Tuning a nanobody against an Mrr domain protein

The target is a type IV restriction endonuclease Mrr domain-containing protein from Thermoprotei, possibly just one domain of it: MVWTWTARKIAKLIRENGVLGKIASLYVASGHAVTLNVKVGEHRVDIVASKDNVKYAIKTHLTSNPVTPKEVEEIANASSKFNAKPTLLIYGSAKIPEETLSKAKELGVKLKRVRKITLTPH

The starting binder is a 118-residue nanobody: QVQLVEYGGGSVQAGGYLRLSCVASGSTSNIIVTGWYRQAPGKERELVASILFNGVTHYADSVKGRFTISRDNAKNTVYLQMNSLKPEDTAVYYCAAFVYSPNDEIYWGQGTQVTVSS

In silico complex, binder last:
């Protein structure tokens, strides 16, 4: 069955990678190929997702602390090294201060909010 | 554990429509994908349509453009809207769910008959 391959991959991602696996599973469910914890020069990118010849470089914000302009700058810089579209993904309800919104607009970083994923049985 | 019950099967003339429902109960928050399968007499069970936990859908080529899968999370229900029905759509339709669990289990409904007369 075709969809059992995708569902098994999602289950494995979550089992092996915790919260990062849950976030990556959204991209797999949307048809992306994903790679976790990617080194690009001196930078690390949490998820690289690719679909239809487009690459996305994703940095994840996993805490309740406000999202910072530095996080935006970091993913913008990393993504430029390998022609990927930068995304800062906010997992949960952390606040996005106005200066962070402005920095994201300035640098072309997509801010994406995702509600916490409840797929957690062991 | 997840239990699945199908509703909405029946007999219609070619060109008609039906809407199937798959109502899920139990530990439904861990469903990764819900799908509709069908099995015609003398044929293997085949995937018709599926919907993933993030809302992404997939369709068999034979039903694309005619069938629509959708989900109502408040009712724990997945629907299959079947339009422009053809005699070759005649089959028992099964709902199935892949559940994230220690064993990654698949649960099946009992099936509902769809009969399309020419």
């Amino acid at each position: 069955m075709v969809w059992t391959w995708t569902a098994r991959k999602i289950a494995k991602l979550i089992r092996e990678n915790g919260v990062l696996g849950k976030i990556a599973s959204l991209y797999v469910a949307s048809g992306h190929a994903v790679t976790l914890n990617v080194k690009v020069g001196e930078h690390r990118v949490d998820i690289v997702a690719s679909k239809d010849n487009v690459k996305y470089a994703i940095k994840t914000h996993l805490t309740s602390n406000p999202v910072t302009p530095k996080e935006v700058e970091e993913i913008a810089n990393a993504s430029s090294k390998f022609n990927a579209k930068p995304t800062l993904l906010i997992y949960g309800s952390a606040k996005i201060p106005e200066e962070t919104l402005s920095k994201a607009k300035e640098l072309g970083v997509k801010l994406k909010r995702v509600r916490k994923i409840t797929l957690t049985p062991h | 554990q997840v239990q699945l019950v199908e509703y909405g099967g029946g007999s219609v003339q070619a060109g008609g429509y039906l809407r199937l429902s798959c109502v899920a109960s139990g530990s439904t928050s861990n469903i990764i994908v819900t799908g509709w399968y069908r099995q015609a007499p003398g044929k293997e069970r085949e995937l018709v349509a599926s919907i993933l936990f993030n809302g992404v859908t997939h369709y068999a080529d034979s039903v694309k453009g005619r069938f629509t899968i959708s989900r109502d999370n408040a009712k724990n229900t997945v629907y299959l809207q079947m339009n422009s029905l053809k005699p070759e759509d005649t089959a028992v339709y099964y709902c199935a769910a892949f559940v994230y669990s220690p064993n990654d289990e698949i649960y099946w409904g009992q099936g509902t008959q769809v009969t399309v007369s020419s």

The site joins the target's helical residues, from Trp3 to Ser30, with its tail, from Arg113 to His122. Numbering is sequential along each chain and follows no antibody scheme. Every structure and change in binding here is computed, not measured. Each trial mutates the best binder so far, called the parent sequence.

1. What is the predicted effect on binding of Ser29Gly, Ile32Leu and Tyr100Thr? Decline. The drop is large, and no reliable pose remains. In the parent, CDR1's Ser29 only grazes the target, but Ile32 rests on the target's Ala7, Ile10, Ala11 and Leu119, and CDR3's Tyr100 spans helix and tail. Reshaping both hydrophobic contacts at once may be too much.

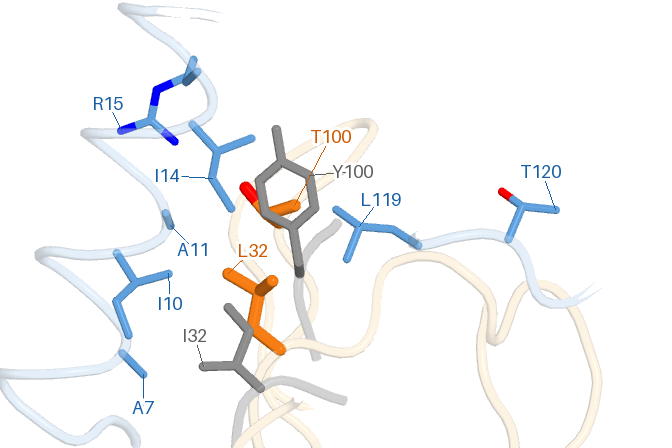
Ile32Leu and Tyr100Thr near the target's Ile10, Ala11, Arg15 and Leu119, with old side chains gray, new ones orange and target residues blue. These views use one predicted model apiece and draw its polar contacts as dashes; the text follows the consensus of the predictions, so the two can differ.

2. Compared with the parent sequence, does Ile32Thr with Phe53Tyr and Val56Ala improve predicted binding? No, it declines sharply, leaving no trustworthy pose. Ile32 and CDR2's Phe53 share the target's Ile10 and Leu119, while Val56 hardly reaches the surface. Two new hydroxyls probably suit this greasy patch poorly.

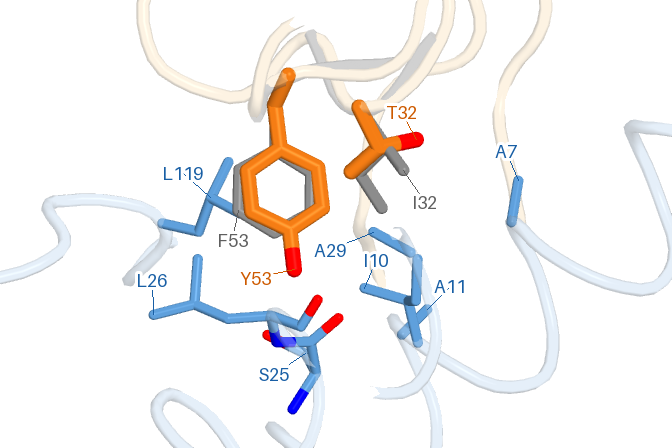
Phe53Tyr and Ile32Thr, overlaid on the parent's pose, near the target's Ile10, Leu26 and Leu119.

3. Suppose your budget covers only variants predicted to bind better: does Ile32Phe with Ile106Asp qualify? It doesn't; predicted binding falls far, and the binder cannot be placed with confidence. A phenyl ring may be too bulky for Ile32's seat against the helix. CDR3's Ile106 only brushes the target's Thr4, though its new charge could also matter.

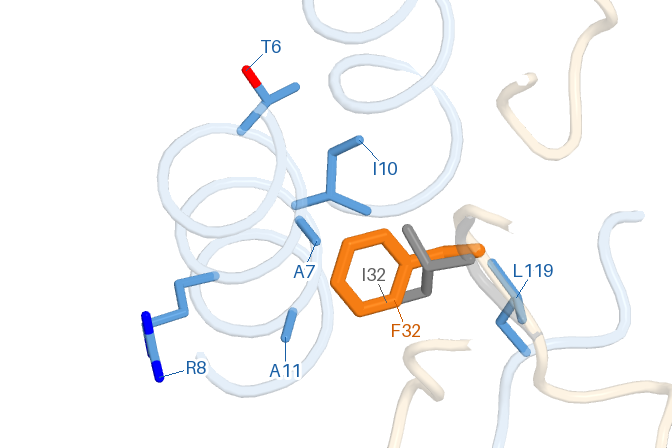
Ile32Phe, overlaid on the parent's pose, beside the target's Ala7, Ile10, Ala11 and Leu119.

4. Do Val56Trp and Phe98Val leave the predicted affinity intact? No, it drops steeply, again without a dependable pose. CDR3's Phe98 lies against the target's Trp3, Ala7 and Arg8, a surface that valine is probably too short to cover. Tryptophan may also crowd the target's Ala29 and Ser30, which Val56 just skims.

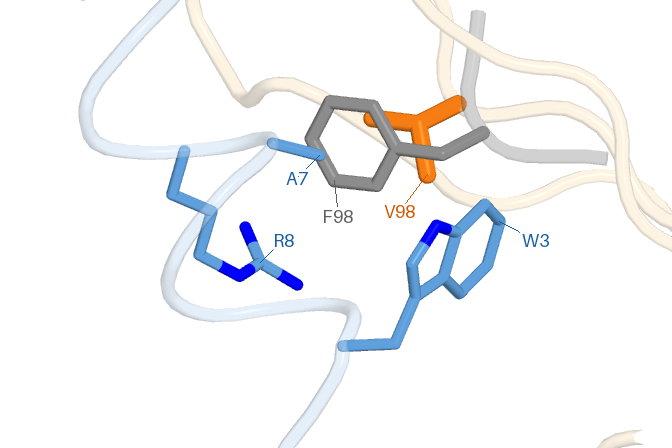
Phe98Val beside the target's Trp3, Ala7 and Arg8.

5. What verdict describes the predicted consequence of Leu52Phe for binding? Improvement. In CDR2, Leu52 packs only against the target's Ala29, whereas phenylalanine also reaches Trp3, Thr6 and Ile10. The larger ring appears to fill spare room between two helical stretches, and the binder's Asn54 gains contact with the target's Leu26. This variant becomes the parent sequence.

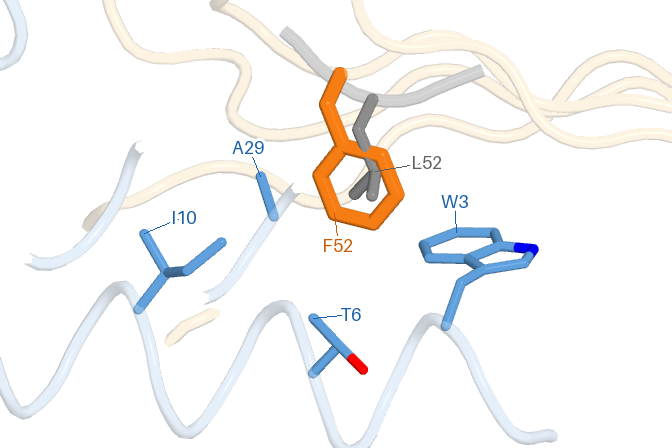
Leu52Phe among the target's Trp3, Thr6, Ile10 and Ala29.

6. Is the version with His58Arg and Tyr100Phe predicted to bind better than the parent sequence? No, the two are on a par. Arginine keeps His58's hydrogen bond to the backbone of the target's Ala29. Phe100 retains tyrosine's packing but loses its hydrogen bond to the target's Arg15 backbone, and Phe52 slips off the target's Trp3. The hydroxyl seems dispensable, but neither mutation is kept.

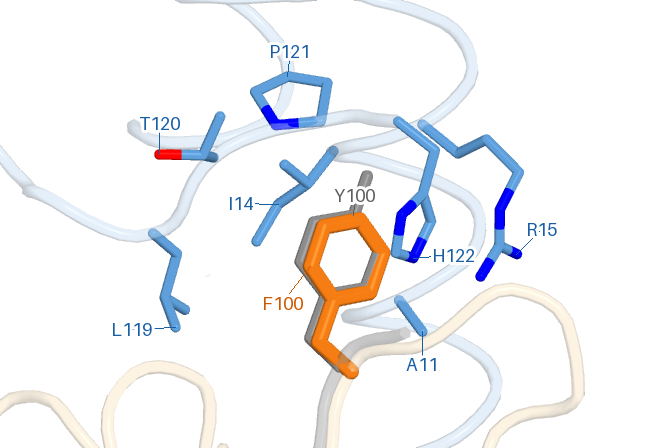
Tyr100Phe near the target's Ala11, Ile14, Arg15 and Pro121.

7. If only predicted gains earn a place, does Asn54Tyr with Tyr100Leu qualify? It qualifies; modelled binding goes up, and both mutations are carried forward. Asn54 touches only the target's Leu26, while tyrosine adds packing on Val114 and Arg115 and hydrogen bonds to Arg115, including its backbone. Leu100 covers less than Tyr100, settling on the target's Ala11, Leu119 and Pro121. The new grip on the tail is a plausible cause, though the two effects cannot be separated.

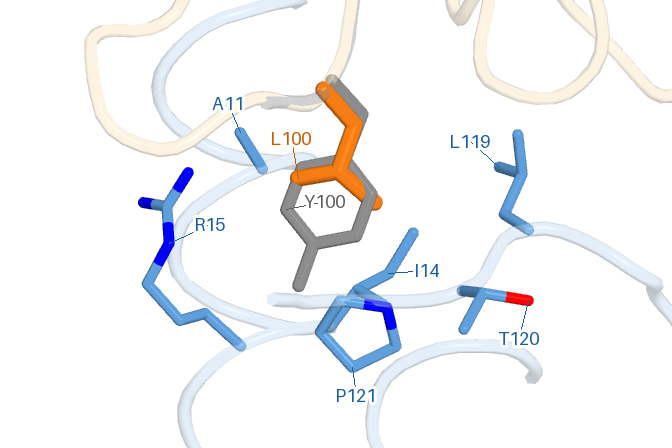
Tyr100Leu near the target's Ala11, Arg15, Leu119 and Pro121.

8. Is the predicted affinity unchanged by Gly55Asp, Val56Ile and Glu105Tyr? No, it actually increases, and all three join the parent sequence. Isoleucine's extra carbon extends CDR2's contact from the target's Ala29 to Leu26. Asp55 barely meets the target's Arg115, though their opposite charges may help, and CDR3's position 105 has no stable contact before or after. Elsewhere, Leu100 and Ile106 gain packing on the target's Arg15 and Thr4, respectively. No one mutation can claim the credit.

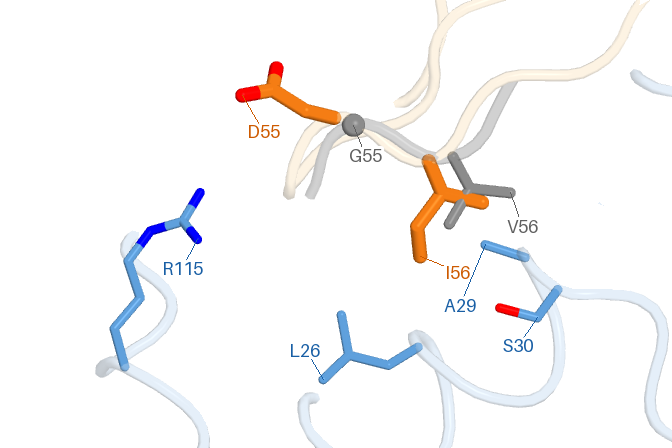
Val56Ile and Gly55Asp near the target's Leu26, Ala29, Ser30 and Arg115.

9. What change in binding is predicted for Asn103Gly? None. Neither residue holds a lasting contact with the target from this CDR3 position, which probably explains the tolerance. Leu100 picks up the target's Ile14 and Leu119 without evident benefit, and the parent sequence stays.

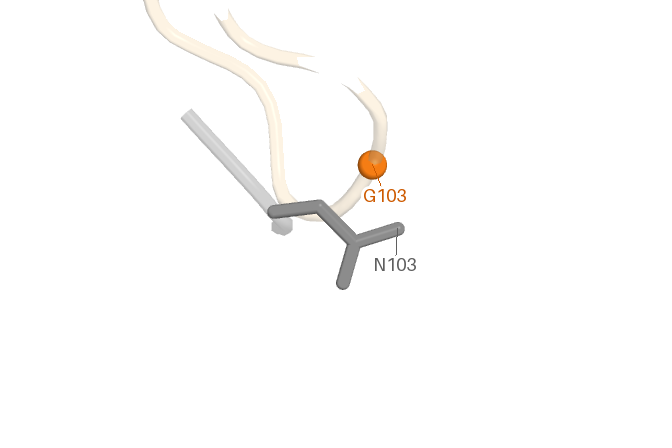
Asn103Gly, with no target residue close enough to be drawn.

10. Against the parent sequence, do Phe53Thr, Ser101Tyr and Asp104Trp improve predicted binding? No, it declines greatly. Phe53 nestles among the target's Ile10, Ser25, Leu26, Ile117 and Leu119, while threonine scarcely reaches Ile117. In CDR3, Ser101's backbone hydrogen bond and Asp104's salt bridge, both to the target's Arg15, give way to packing on its Pro121 and Arg8. Those contacts seem poor compensation for an emptied pocket and two lost polar links.

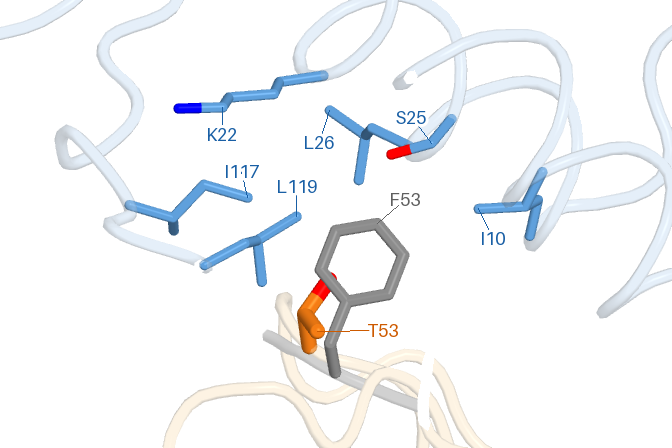
Phe53Thr near the target's Ile10, Leu26, Ile117 and Leu119.

11. On a budget reserved for predicted improvements, is there room for Asn30Ser, Ile32Ala and Phe52Asn? There isn't; modelled binding plunges, and no credible pose emerges. In the parent, CDR1's Asn30 hydrogen-bonds to the target's Thr120 backbone, while Ile32 and Phe52 both press on its Ile10. Shrinking all three, and making position 52 polar, likely strips away too much of the interface.

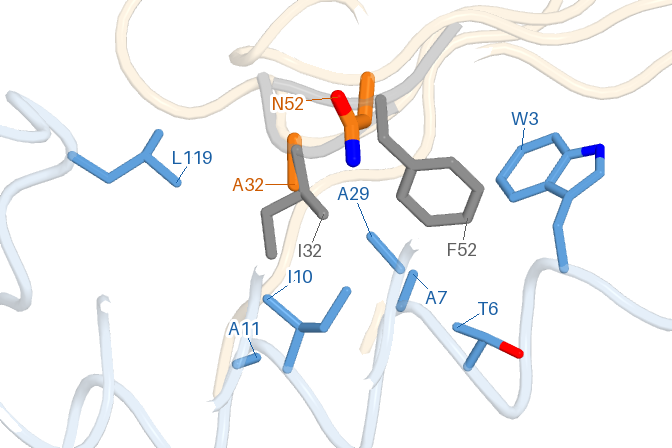
Phe52Asn and Ile32Ala, overlaid on the parent's pose, near the target's Trp3, Ala7, Ile10 and Ala29.

12. Does Phe98Tyr preserve the predicted affinity? Yes, it is essentially intact. Tyrosine covers the target's Trp3, Ala7 and Arg8 just as phenylalanine does, and its hydroxyl finds no new partner. The ring seems to be what counts, and the parent sequence keeps Phe98.

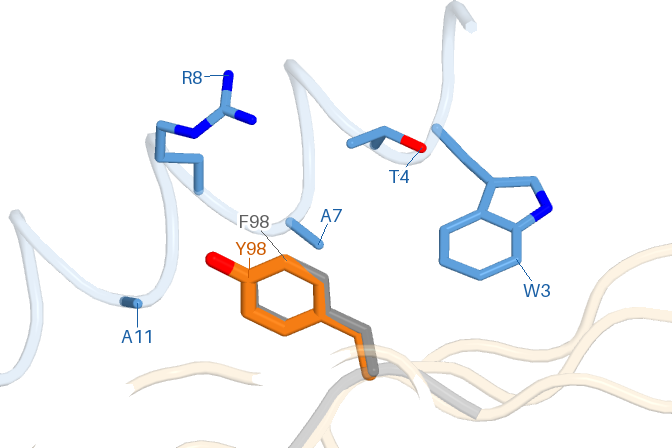
Phe98Tyr beside the target's Trp3, Ala7 and Arg8.

13. Which word sums up the predicted effect on binding of Phe53Tyr, Tyr54Leu and Ser101Thr? Decline. It is a large one. Tyr53 gains a hydrogen bond to the target's Ser25 but loses Ile10. Leu54 gives up the target's Val114 and the hydrogen bond to the Arg115 backbone. Thr101 preserves serine's backbone bond to the target's Arg15, so suspicion falls on the two CDR2 mutations.

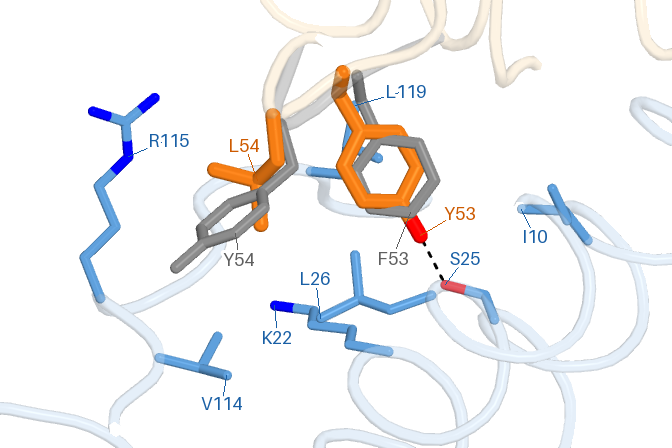
Phe53Tyr and Tyr54Leu near the target's Ile10, Ser25, Val114 and Arg115.

14. Does predicted binding improve on the parent sequence with Asn30Ile and Asp55Gln? No, it declines markedly. Ile30 still touches the target's Leu119, but its hydrocarbon side chain cannot replace asparagine's hydrogen bond to the Thr120 backbone. Gln55 loses the negative charge and the faint contact with the target's Arg115, and neighboring Tyr54 lets go of the target's Val114 and Arg115. The tail appears to loosen in two places.

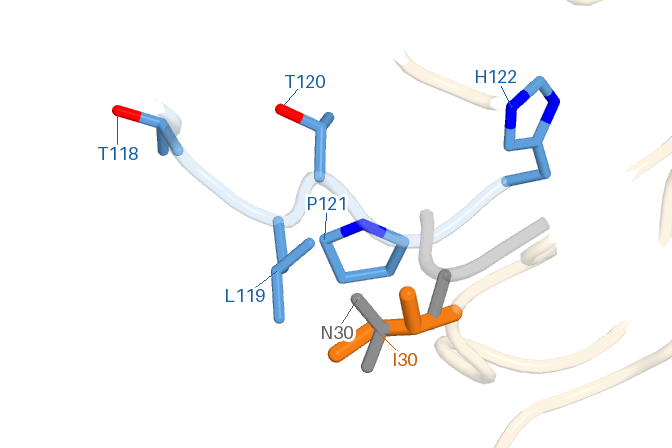
Asn30Ile beside the target's Leu119, Thr120 and Pro121.

15. If you can fund only predicted gains, does the trio of Tyr54Gln, Phe98Tyr and Leu100Ser qualify? It doesn't; predicted binding goes down. Gln54 keeps the hydrogen bond to the target's Arg115 backbone but trades packing on Val114 and Arg115 for Ile117. Ser100 leaves the target's Ala11 and forms a backbone hydrogen bond to Arg15, while Ser101 loses its own. Since Phe98Tyr is neutral alone, reduced packing at positions 54 and 100 is the likelier cause.

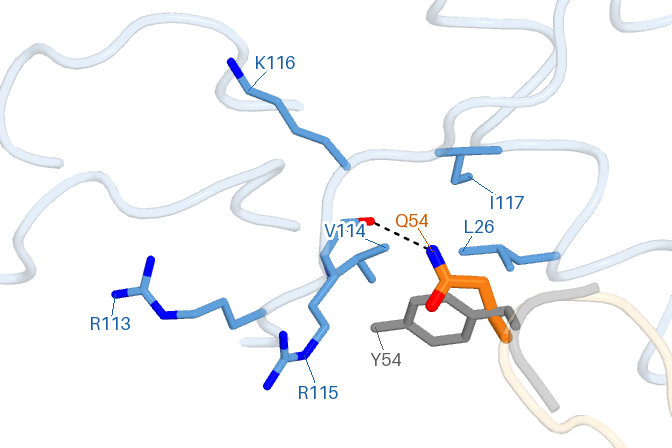
Tyr54Gln near the target's Leu26, Val114, Arg115 and Ile117.

16. Does the predicted affinity hold steady with Ile56Val, His58Lys and Leu100Tyr? No, it drops a long way. Val56 loses the target's Leu26, and Lys58 keeps the hydrogen bond to the target's Ala29 backbone but stops packing on Ser30. Tyr100 touches more than leucine, adding the target's Ile14 and Thr120. Both Val56 and Tyr100 appear in earlier parents, and the contacts do not readily explain so large a fall.

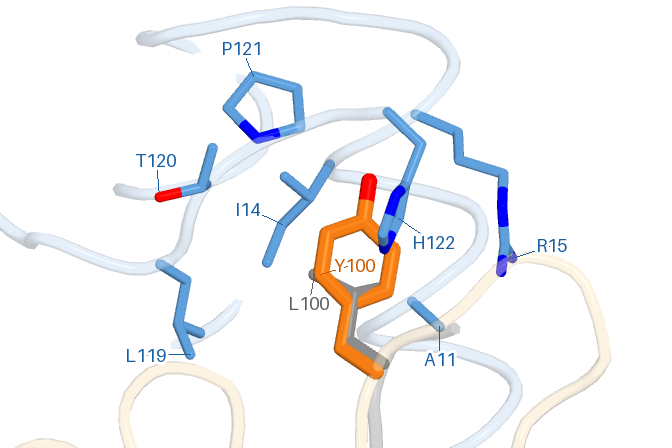
Leu100Tyr near the target's Ala11, Ile14, Arg15 and Thr120.

17. Given one word, how would you describe the predicted effect of Tyr54Trp on binding? Decline. Tryptophan hydrogen-bonds to the target's Ser25 and Lys22 backbone and adds packing on Lys22 and Ile117, but abandons Arg115. That positive target residue now lies near the binder's equally positive Arg71, and Phe53, Leu100 and Pro102 each lose a contact. The bigger ring seems to gain its partners at the expense of the surrounding fit.

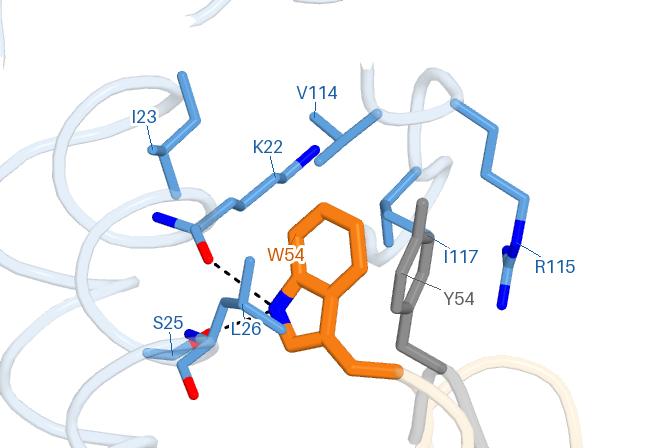
Tyr54Trp near the target's Lys22, Ser25, Val114 and Arg115.

18. Next to the parent sequence, does Phe52Met improve predicted binding? No, it declines heavily. Methionine keeps the target's Ile10 and Ala29 but loses Trp3 and Thr6, and the pose shifts. Asn30 loses its hydrogen bond to the target's Thr120, and Ile32 leaves the target's Ile10, despite new contacts with the target's His122 elsewhere. As with leucine, a nonaromatic side chain seems unable to fill this space as the ring does.

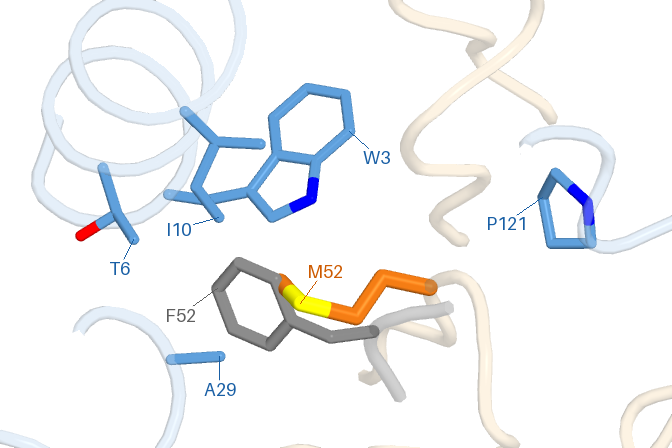
Phe52Met near the target's Trp3, Thr6, Ile10 and Ala29.

The best design overall comes from trial 8 and carries Leu52Phe, Asn54Tyr, Gly55Asp, Val56Ile, Tyr100Leu and Glu105Tyr. It is predicted to bind far better than the starting nanobody, with a confidently modelled interface.

Its sequence is: QVQLVEYGGGSVQAGGYLRLSCVASGSTSNIIVTGWYRQAPGKERELVASIFFYDITHYADSVKGRFTISRDNAKNTVYLQMNSLKPEDTAVYYCAAFVLSPNDYIYWGQGTQVTVSS

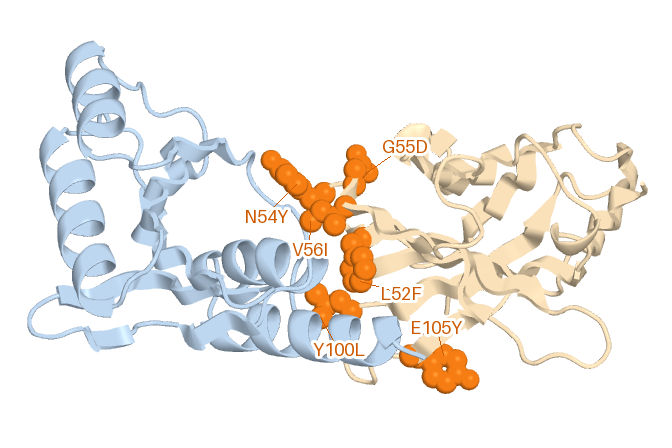
The whole final complex, with the target pale blue, the binder pale orange and side chains that differ from the start as orange spheres.

For this target, the predictions favor a closely fitted hydrophobic center. Binder Phe52, the clearest single gain, joins Ile32 and Phe53 around the target's Ile10. An aromatic ring at position 98, phenylalanine or tyrosine, meets the target's Trp3, as do the unmutated Val33, Tyr37 and Leu47. Ile56 covers the target's Leu26 and Ala29, and leucine suffices at position 100.

Around that center, the predictions favor specific polar links: binder Tyr54 to the target's Arg115 backbone, with Asp55 nearby; binder Asn30 to the target's Thr120 backbone; and binder Ser101 and Asp104 to the target's Arg15. Position 103 tolerates glycine.

They disfavor methionine or leucine at 52 and tryptophan at 54. Replacing Ile32 or Phe53, shrinking Phe98 and removing the polar links also look risky, although that evidence comes only from combined mutations. Extra contacts alone do not ensure better predicted binding, especially when they displace existing ones.